Engineer: What is the target?

Analyst: A bacterial hemerythrin-like domain-containing protein, possibly just one domain of it. The site combines a loop with neighbouring helices.

Engineer: Here is the target sequence: MAELSFVSLLDIHKVLKELFLQHQESLLDGDLTRGAERLEEFERNLLRHIRDEEDLLLPVYVRAGAIPGGPPVLFTGEHKRMQELLAGFKQTLSSLAQTPDGRKRGILWLLDRQATFKNLMEHHDLREANILYPALDRVTSEAERREILGRCGPGSR

And the starting binder, a 64-residue minibinder: SSEEEERKKKIIKIMRILDKLYAYIMKKYDEVADDDDGDEDEVEILAKILDLIMDIIFALMKLL

This is the structural model for those sequences.
């Protein structure tokens, strides 16, 4: 049997990355309706990941003490910035749907703005993979990991 | 080696300073962003500073 590890949560990062790519592909197709639907799907999955991290992981993570690059406020600050950027994308997409002229340029503008969000996501993912998840493994028993991971995400690996 | 361990200690010390700076800038960002009279240009500058600090921290991690 493979040992349980919080690193398994990186599979959620793959799902999030794919969902955001599908949103961007819809934008490239000029399909703003599908683009909006894909963004909502991405948002639902991101918010669940954020809630699991803040409600289930961070309270246990504090057992690890001070870790360079990993104060809890960095994680919650990144979560706040992600949500603020997402709200902006939703607003922009709604505006583009109401303005038929100039949509191609509007889509290019939105995609350019999304580069900042993708960079933030990558930094956040690296912080989780290199700091949060290994620290959680160090400060939990296998029984605790099974309990906590069983409560995260959709419930399957 | 003792020289390699001393280098790593210095990098960790720098990262801890950067963690404190990040938390300070984050607090300022939240204060300005939540203030109805807050300066939108200042919010943008603070956000850019936060991004740069994150890049430096991750670059330093690669040296450990």
């Amino acid at each position: 049997m493979a040992e349980l590890s919080f690193v398994s949560l990186l599979d959620i990062h793959k799902v999030l990355k794919e969902l955001f790519l599908q949103h961007q592909e819809s934008l490239l197709d000029g399909d703003l309706t599908r683009g909006a639907e894909r963004l909502e799907e991405f948002e639902r999955n991101l918010l669940r990941h954020i809630r699991d991290e803040e409600d289930l992981l961070l309270p246990v993570y504090v057992r690890a003490g001070a870790i360079p690059g990993g104060p809890p406020v960095l994680f919650t600050g990144e979560h706040k910035r992600m949500q603020e950027l997402l709200a902006g994308f939703k607003q922009t997409l709604s505006s583009l749907a109401q303005t038929p002229d100039g949509r191609k340029r509007g889509i290019l503008w939105l995609l350019d703005r999304q580069a900042t969000f993708k960079n933030l996501m990558e930094h956040h993912d690296l912080r989780e993979a290199n700091i949060l998840y290994p620290a959680l493994d160090r400060v939990t028993s296998e029984a605790e990991r099974r309990e906590i991971l069983g409560r995260c995400g959709p419930g399957s690996r | 080696s003792s020289e390699e361990e001393e280098r790593k200690k210095k990098i960790i010390k720098i990262m801890r300073i950067l963690d404190k700076l990040y938390a300070y800038i984050m607090k300022k960002y939240d204060e300005v962003a939540d203030d109805d009279d807050g300066d939108e240009d200042e919010v943008e500058i603070l956000a850019k500073i936060l991004d740069l600090i994150m890049d430096i921290i991750f670059a330093l991690m690669k040296l450990l």

How should I read the comparisons?

Analyst: All structures and outcomes here are computed predictions about the interface, not measurements. Each mutant is compared with the parent, the best design so far. Residues numbered above 64 are always the target's, and those below are the binder's.

Engineer: Is changing arginine 16 to glutamate, aspartate 30 to glutamate and aspartate 55 to glutamate likely to strengthen binding?

Analyst: Yes, likely, and this becomes the parent. The starting binder has no reliable placement on the target. Now Glu16, in the binder's first helix, rests against target Pro68. Glu55, in the second, hydrogen-bonds to Asn119 and lies against His123, perhaps helped by its longer reach. Glu30 makes no consistent contact. No single change can take the credit.

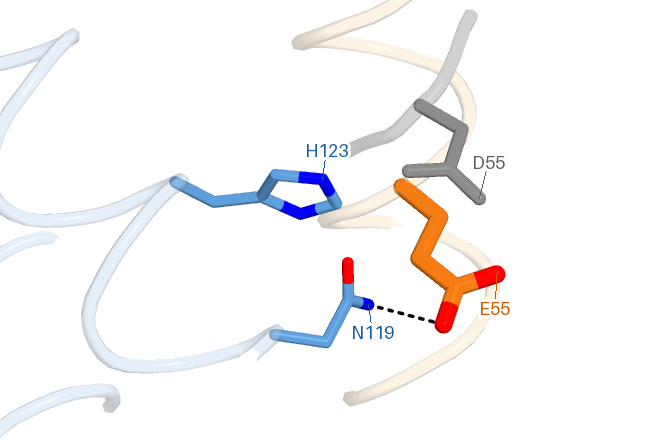
Aspartate 55 to glutamate beside Asn119 and His123, with the old side chain gray, the new one orange and target residues blue. Dashes in these pictures mark polar contacts in a single prediction; a bond that most other predictions lack is treated as absent in the text.

Engineer: Tell me what changing tyrosine 22 to aspartate and alanine 47 to methionine does to affinity.

Analyst: Lowers it sharply, in the prediction. Tyr22 covers target Val73 and Leu74, while Ala47 only grazes Arg81. The mutant cannot be placed with confidence, possibly because a small charged group suits that hydrophobic patch poorly.

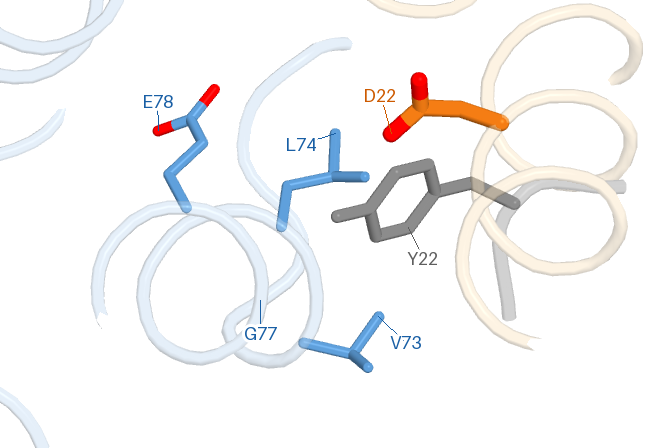
Tyrosine 22 to aspartate, with target Val73, Leu74, Gly77 and Glu78.

Engineer: Consider tyrosine 22 to aspartate with glutamate 55 to lysine. Does that raise, lower or preserve binding?

Analyst: Lowers it, as modelled. The binder shifts, and Asp22 leaves Val73 and Leu74 to bond with His123 and Arg127, close to the like-charged Glu78. Lys55 loses Glu55's contacts, and binder Met26 moves off Val73 and Gly77. The new polar bonds apparently don't compensate.

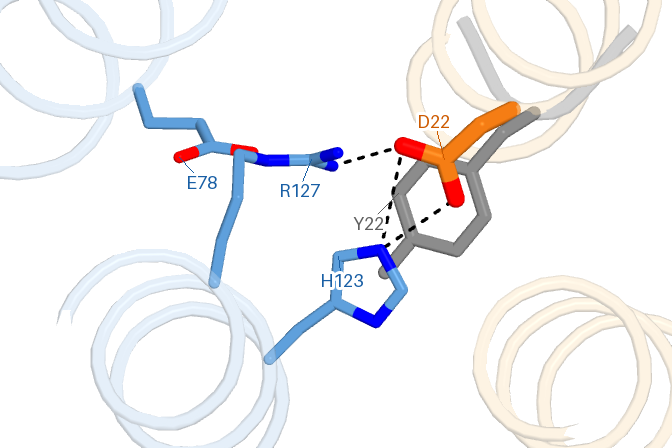
Tyrosine 22 to aspartate near Glu78, His123 and Arg127, with the old binder laid onto the new pose.

Engineer: Are isoleucine 12 to lysine and valine 43 to arginine likely to strengthen binding?

Analyst: Yes, likely, and both are carried forward. Lys12 touches Pro68 as the isoleucine does. Val43 has no regular partner, whereas Arg43 forms a salt bridge with target Glu84, despite sitting near the positive Arg81. That bridge may explain the gain, though it isn't isolated.

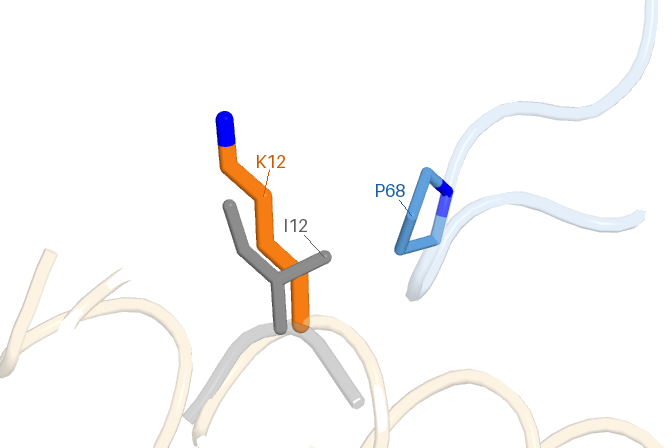
Isoleucine 12 to lysine beside target Pro68.

Engineer: What do lysine 12 to isoleucine and methionine 26 to tyrosine do to affinity?

Analyst: They lower predicted affinity. Position 12 still touches Pro68. Tyr26 keeps the methionine's contacts with Val73 and Gly77 and adds Lys80, which binder Glu30 lets go. These contacts don't clearly explain the drop.

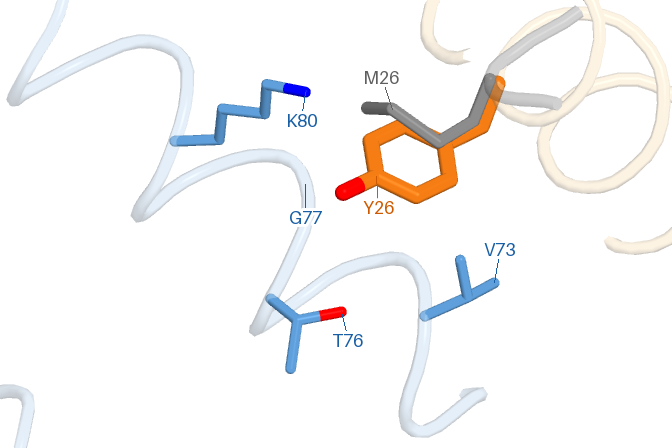
Methionine 26 to tyrosine, with target Val73, Thr76, Gly77 and Lys80.

Engineer: Consider methionine 26 to isoleucine and methionine 54 to tyrosine. Is binding raised, lowered or preserved?

Analyst: Greatly lowered, by prediction. Ile26 keeps Gly77 but loses Val73. Met54, in the second helix, sits against Glu78 and Leu120. Tyr54 adds Leu74 and hydrogen bonds to the target backbone, yet binder Ile57 comes off Gly69. The ring may be too bulky here.

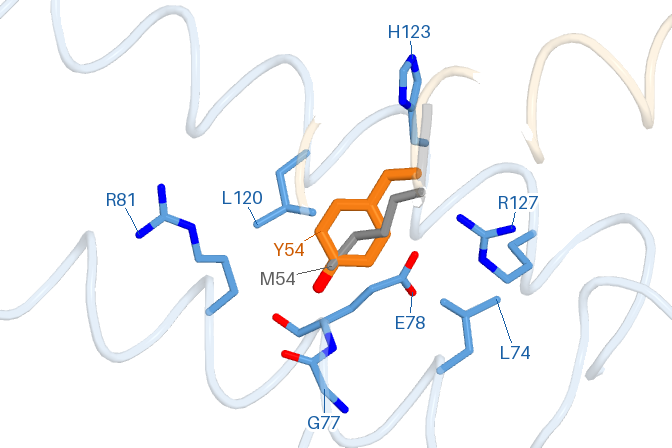
Methionine 54 to tyrosine among target Leu74, Gly77, Glu78, Leu120 and Arg127.

Engineer: Is binding likely to strengthen with tyrosine 29 to phenylalanine, glutamate 30 to aspartate and glutamate 55 to tyrosine?

Analyst: No, it probably weakens a great deal. Phe29 still touches Glu84 but lacks the hydroxyl that bonds to it. Tyr55 stays against His123 without the hydrogen bond to Asn119. Asp30 gains a salt bridge with Lys80, seemingly too little to offset those losses.

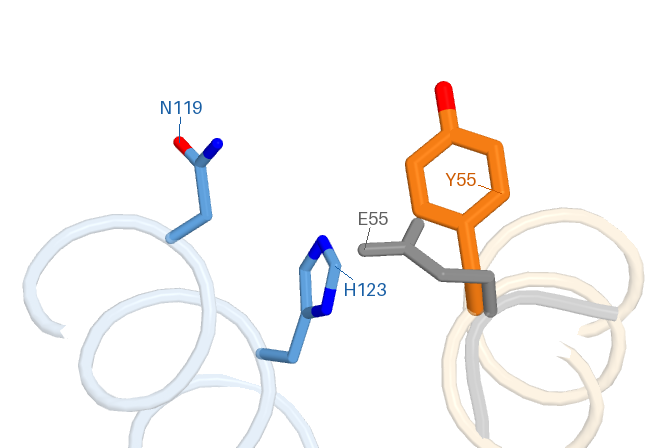
Glutamate 55 to tyrosine beside target Asn119 and His123.

Engineer: Tell me what aspartate 51 to histidine does to affinity.

Analyst: Lowers it steeply in the model, leaving no dependable pose. Asp51, in the second helix, forms a salt bridge with target Arg81. Histidine has no negative charge to offer, which suggests this parent relies on an acid facing that arginine.

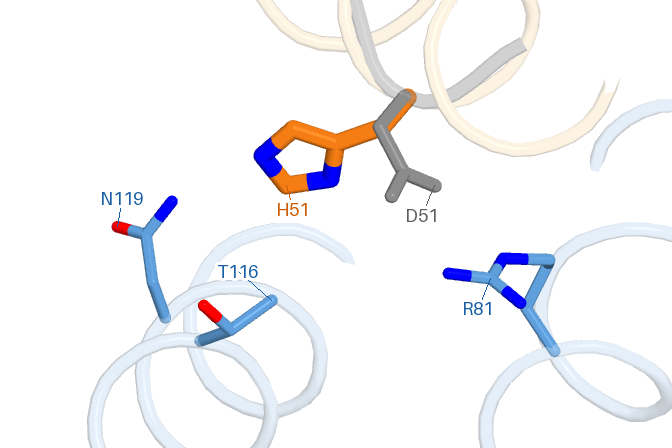
Aspartate 51 to histidine near Arg81, Thr116 and Asn119, with the mutant laid onto the parent's pose.

Engineer: Consider glutamate 16 to methionine and isoleucine 57 to valine. Do they raise, lower or preserve binding?

Analyst: They are predicted to lower it. Met16 keeps the contact with Pro68. Ile57 reaches both Gly69 and Leu74, but the shorter valine reaches only Gly69, so lost hydrophobic packing is a plausible cause.

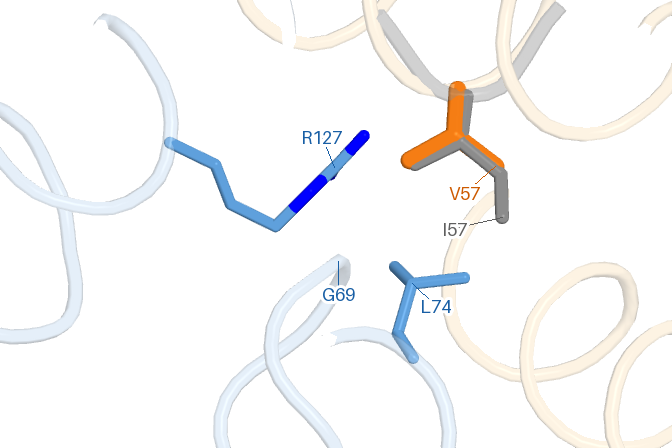
Isoleucine 57 to valine, with target Gly69, Leu74 and Arg127.

Engineer: Are arginine 43 to asparagine and phenylalanine 58 to valine likely to strengthen binding?

Analyst: No, they probably weaken it severely, and the placement becomes uncertain. Neutral asparagine cannot replace Arg43's salt bridge with Glu84, and valine offers much less surface than the ring lying on His123 and Leu126. Either loss could be responsible.

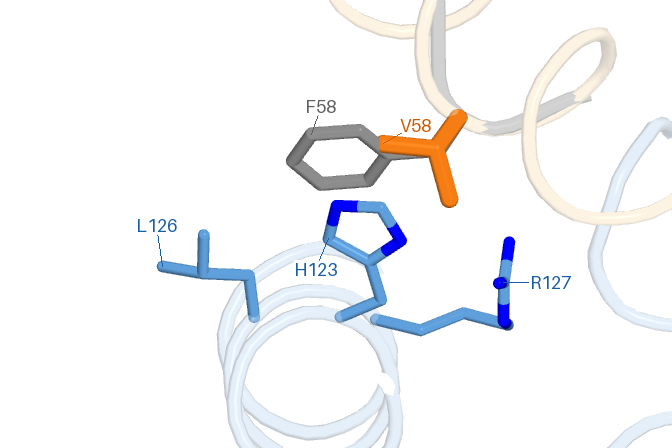
Phenylalanine 58 to valine near His123, Leu126 and Arg127, with the mutant laid onto the parent's pose.

Engineer: Tell me what alanine 23 to glutamate and aspartate 51 to serine do to affinity.

Analyst: Lower it substantially, as computed. Glu23 meets Val73 more fully than the alanine does. But Ser51 gives up the Arg81 salt bridge and merely brushes Asn119 and His123, while binder Glu55 loses its bond to Asn119. Again the missing acid is a reasonable suspect.

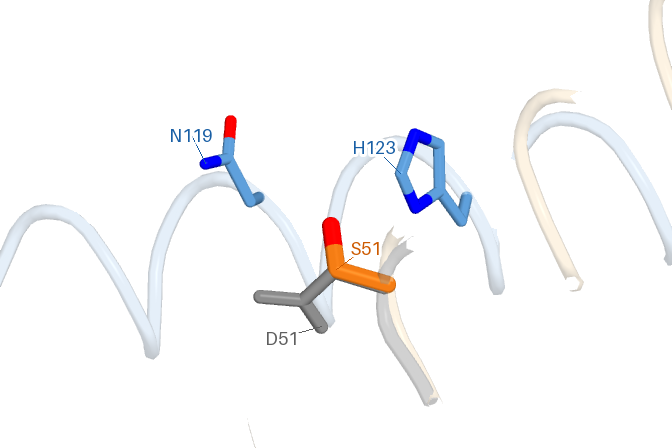
Aspartate 51 to serine near Asn119 and His123, with the old binder laid onto the new pose.

Engineer: Consider tyrosine 22 to arginine, methionine 54 to tyrosine and methionine 61 to serine. What happens to binding?

Analyst: Predicted binding falls a long way, with no convincing pose. The changes put charge against Val73 and Leu74, add bulk by Glu78 and Leu120, and remove the methionine that covers Ile131. Their effects can't be separated.

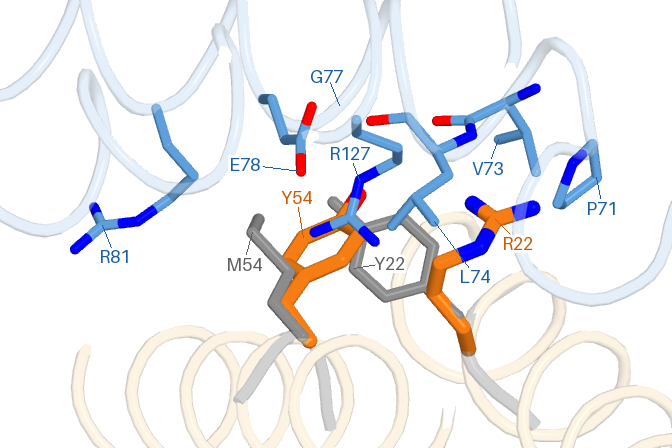
Methionine 54 to tyrosine and tyrosine 22 to arginine near Val73, Leu74, Glu78 and Arg127, with the mutant laid onto the parent's pose.

Engineer: Is methionine 54 to serine likely to strengthen binding?

Analyst: Yes, likely by a wide margin, making it the new parent. Ser54 gives up Leu120, keeps Glu78 and hydrogen-bonds through its own backbone to Arg127. Binder Tyr22 also gains a bond to the backbone of Glu78. A small side chain seems to let the binder settle closer.

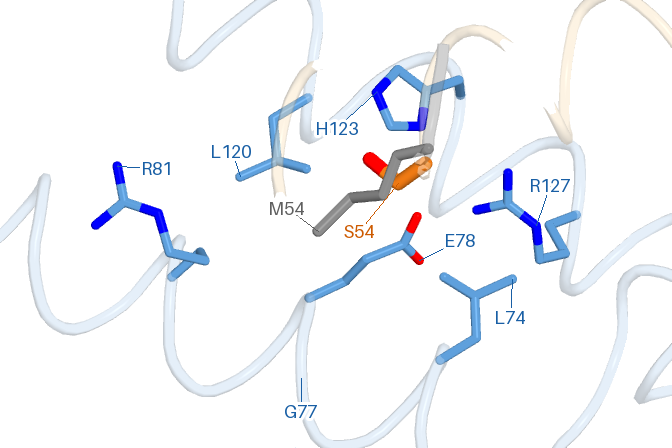
Methionine 54 to serine among target Leu74, Glu78, Leu120, His123 and Arg127.

Engineer: Tell me what methionine 26 to tyrosine and aspartate 51 to tryptophan do to affinity.

Analyst: They leave predicted affinity about unchanged, so the parent stays. Tyr26 adds Val73 to the Gly77 contact, while Tyr22 loses Gly77 and its bond to Glu78. Trp51 only skims Asn119 and Leu120, but binder Glu44 takes over the salt bridge with Arg81. That may be why losing Asp51 is tolerated here.

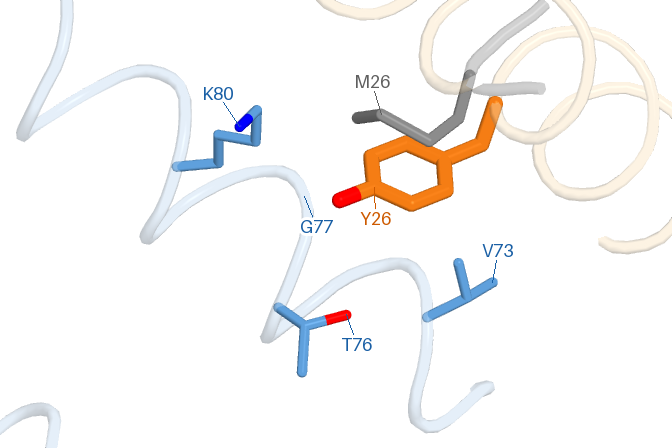
Methionine 26 to tyrosine, with target Val73, Thr76, Gly77 and Lys80.

Engineer: Consider methionine 26 to tyrosine with tyrosine 29 to lysine. Does that raise, lower or preserve binding?

Analyst: Raises it in the prediction, and both changes are kept. Tyr26 again covers Val73 and Gly77. Lys29 replaces the tyrosine's packing and hydrogen bond at Glu84 with a salt bridge. Binder Glu44 pairs with Arg81, Glu55 bonds to His123 and Met15 gains Gly69. Better charge pairing may contribute, though neither change appears alone.

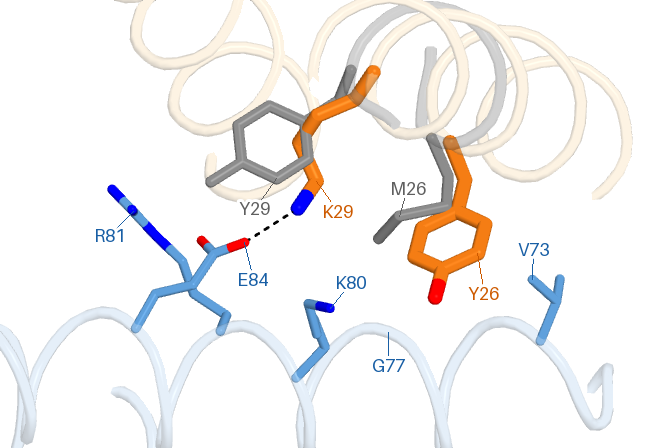
Methionine 26 to tyrosine and tyrosine 29 to lysine, with target Val73, Gly77, Lys80 and Glu84.

Engineer: Is lysine 48 to glutamate likely to strengthen binding?

Analyst: No, it is probably neutral, and Lys48 stays. Either side chain only grazes target Arg81, presumably too loosely for the charge to matter.

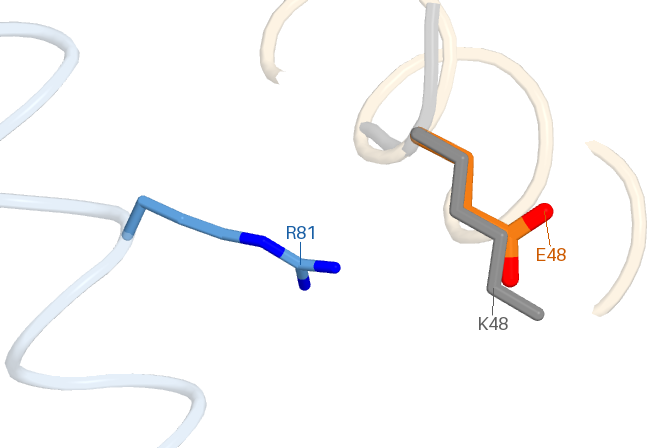
Lysine 48 to glutamate near target Arg81.

Engineer: What do lysine 12 to isoleucine, glutamate 16 to isoleucine and lysine 29 to tyrosine do to affinity?

Analyst: Lower it, as modelled. Both isoleucines touch Pro68 like the residues they replace, but binder Met15 loses Pro68 and Gly69. Tyr29 touches Lys80 and trades the Glu84 salt bridge for a hydrogen bond, and the bridge from Glu44 to Arg81 disappears. Any of these losses could contribute.

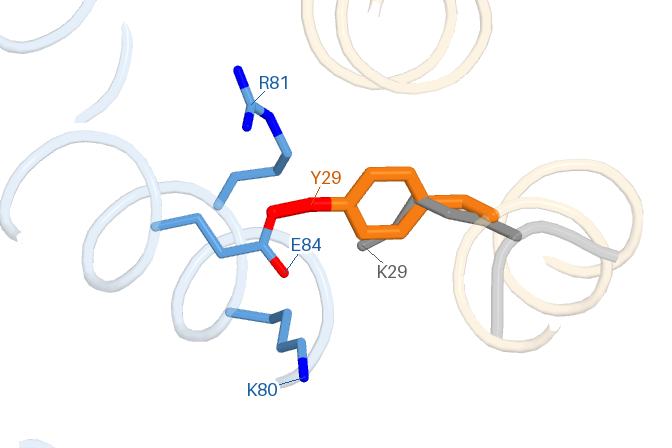
Lysine 29 to tyrosine, with target Lys80, Arg81 and Glu84.

Engineer: Consider methionine 15 to phenylalanine. Does it raise, lower or preserve binding?

Analyst: It is expected to lower it. Phe15 keeps Pro68 and Gly69, but its neighbours Lys12 and Glu16 lose Pro68, and Met61 loses Asn130. The rigid ring may hold the helix off the loop where flexible methionine adapts.

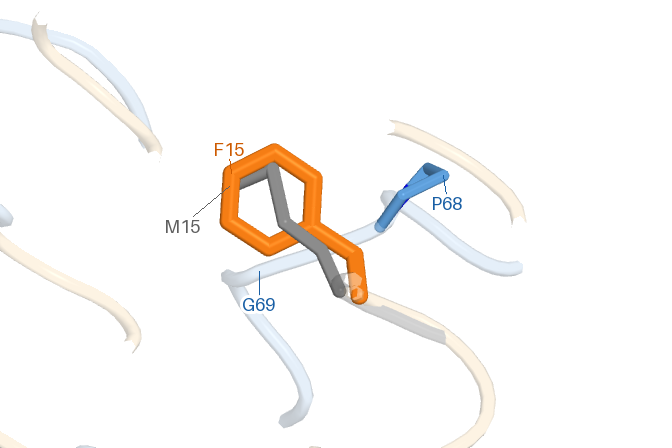
Methionine 15 to phenylalanine beside target Pro68 and Gly69.

Engineer: Is serine 54 to tyrosine likely to strengthen binding?

Analyst: No, it probably weakens it greatly. In place of serine's backbone bond to Arg127, Tyr54 presses against Leu74, Glu78, Leu120, His123 and Arg127 and bonds to the target backbone. Meanwhile binder Met15 loses Gly69 and Tyr22 loses Gly77. The ring seems to act as a wedge, gaining local contacts at the expense of the wider fit.

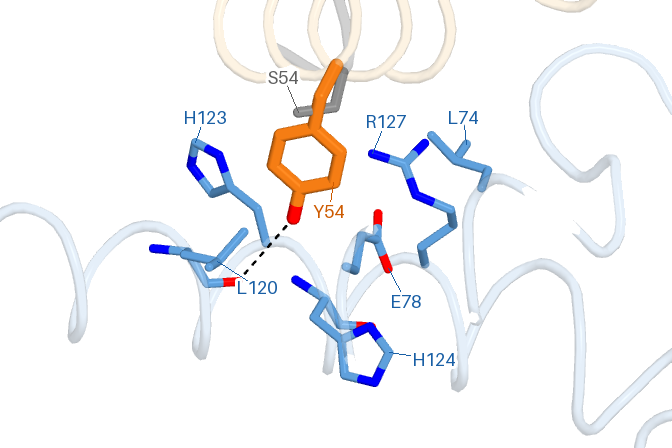
Serine 54 to tyrosine among target Leu74, Glu78, Leu120, His123, His124 and Arg127.

Engineer: Which design comes out best overall?

Analyst: The one carrying Lys12, Glu16, Tyr26, Lys29, Glu30, Arg43, Ser54 and Glu55. It is predicted to bind far better than the start, with a confidently modelled interface.

Its sequence is: SSEEEERKKKIKKIMEILDKLYAYIYKKKEEVADDDDGDEDEREILAKILDLISEIIFALMKLL

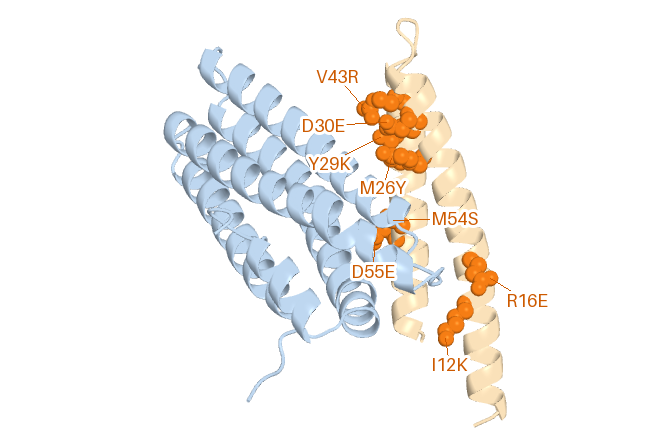
The final complex, with the target pale blue, the binder pale orange and side chains that differ from the start as orange spheres.

Engineer: So what does this target want from a binder?

Analyst: The predictions favor hydrophobic cover flanked by matched charges. On the first helix, flexible Met15 meets the target loop at Pro68 and Gly69, supported by Lys12, Glu16 and Asp19, while aromatic Tyr22 and Tyr26 cover the patch formed by Val73, Leu74 and Gly77. On the second, sizeable hydrophobic residues carry the packing: Ile57 against Leu74, Phe58 against His123 and Leu126, and Met61 against Ile131.

Target Glu84 suits positive partners at 29 and 43, Arg81 suits acids at 44 and 51, and His123 takes a hydrogen bond from Glu55. The clearest single gain comes from a small serine at 54.

The predictions argue against bulk at 54, phenylalanine at 15 and leaving Arg81 without an acid. Less directly, since other changes accompany them, they also disfavor charge at 22 and smaller side chains at 57, 58 and 61.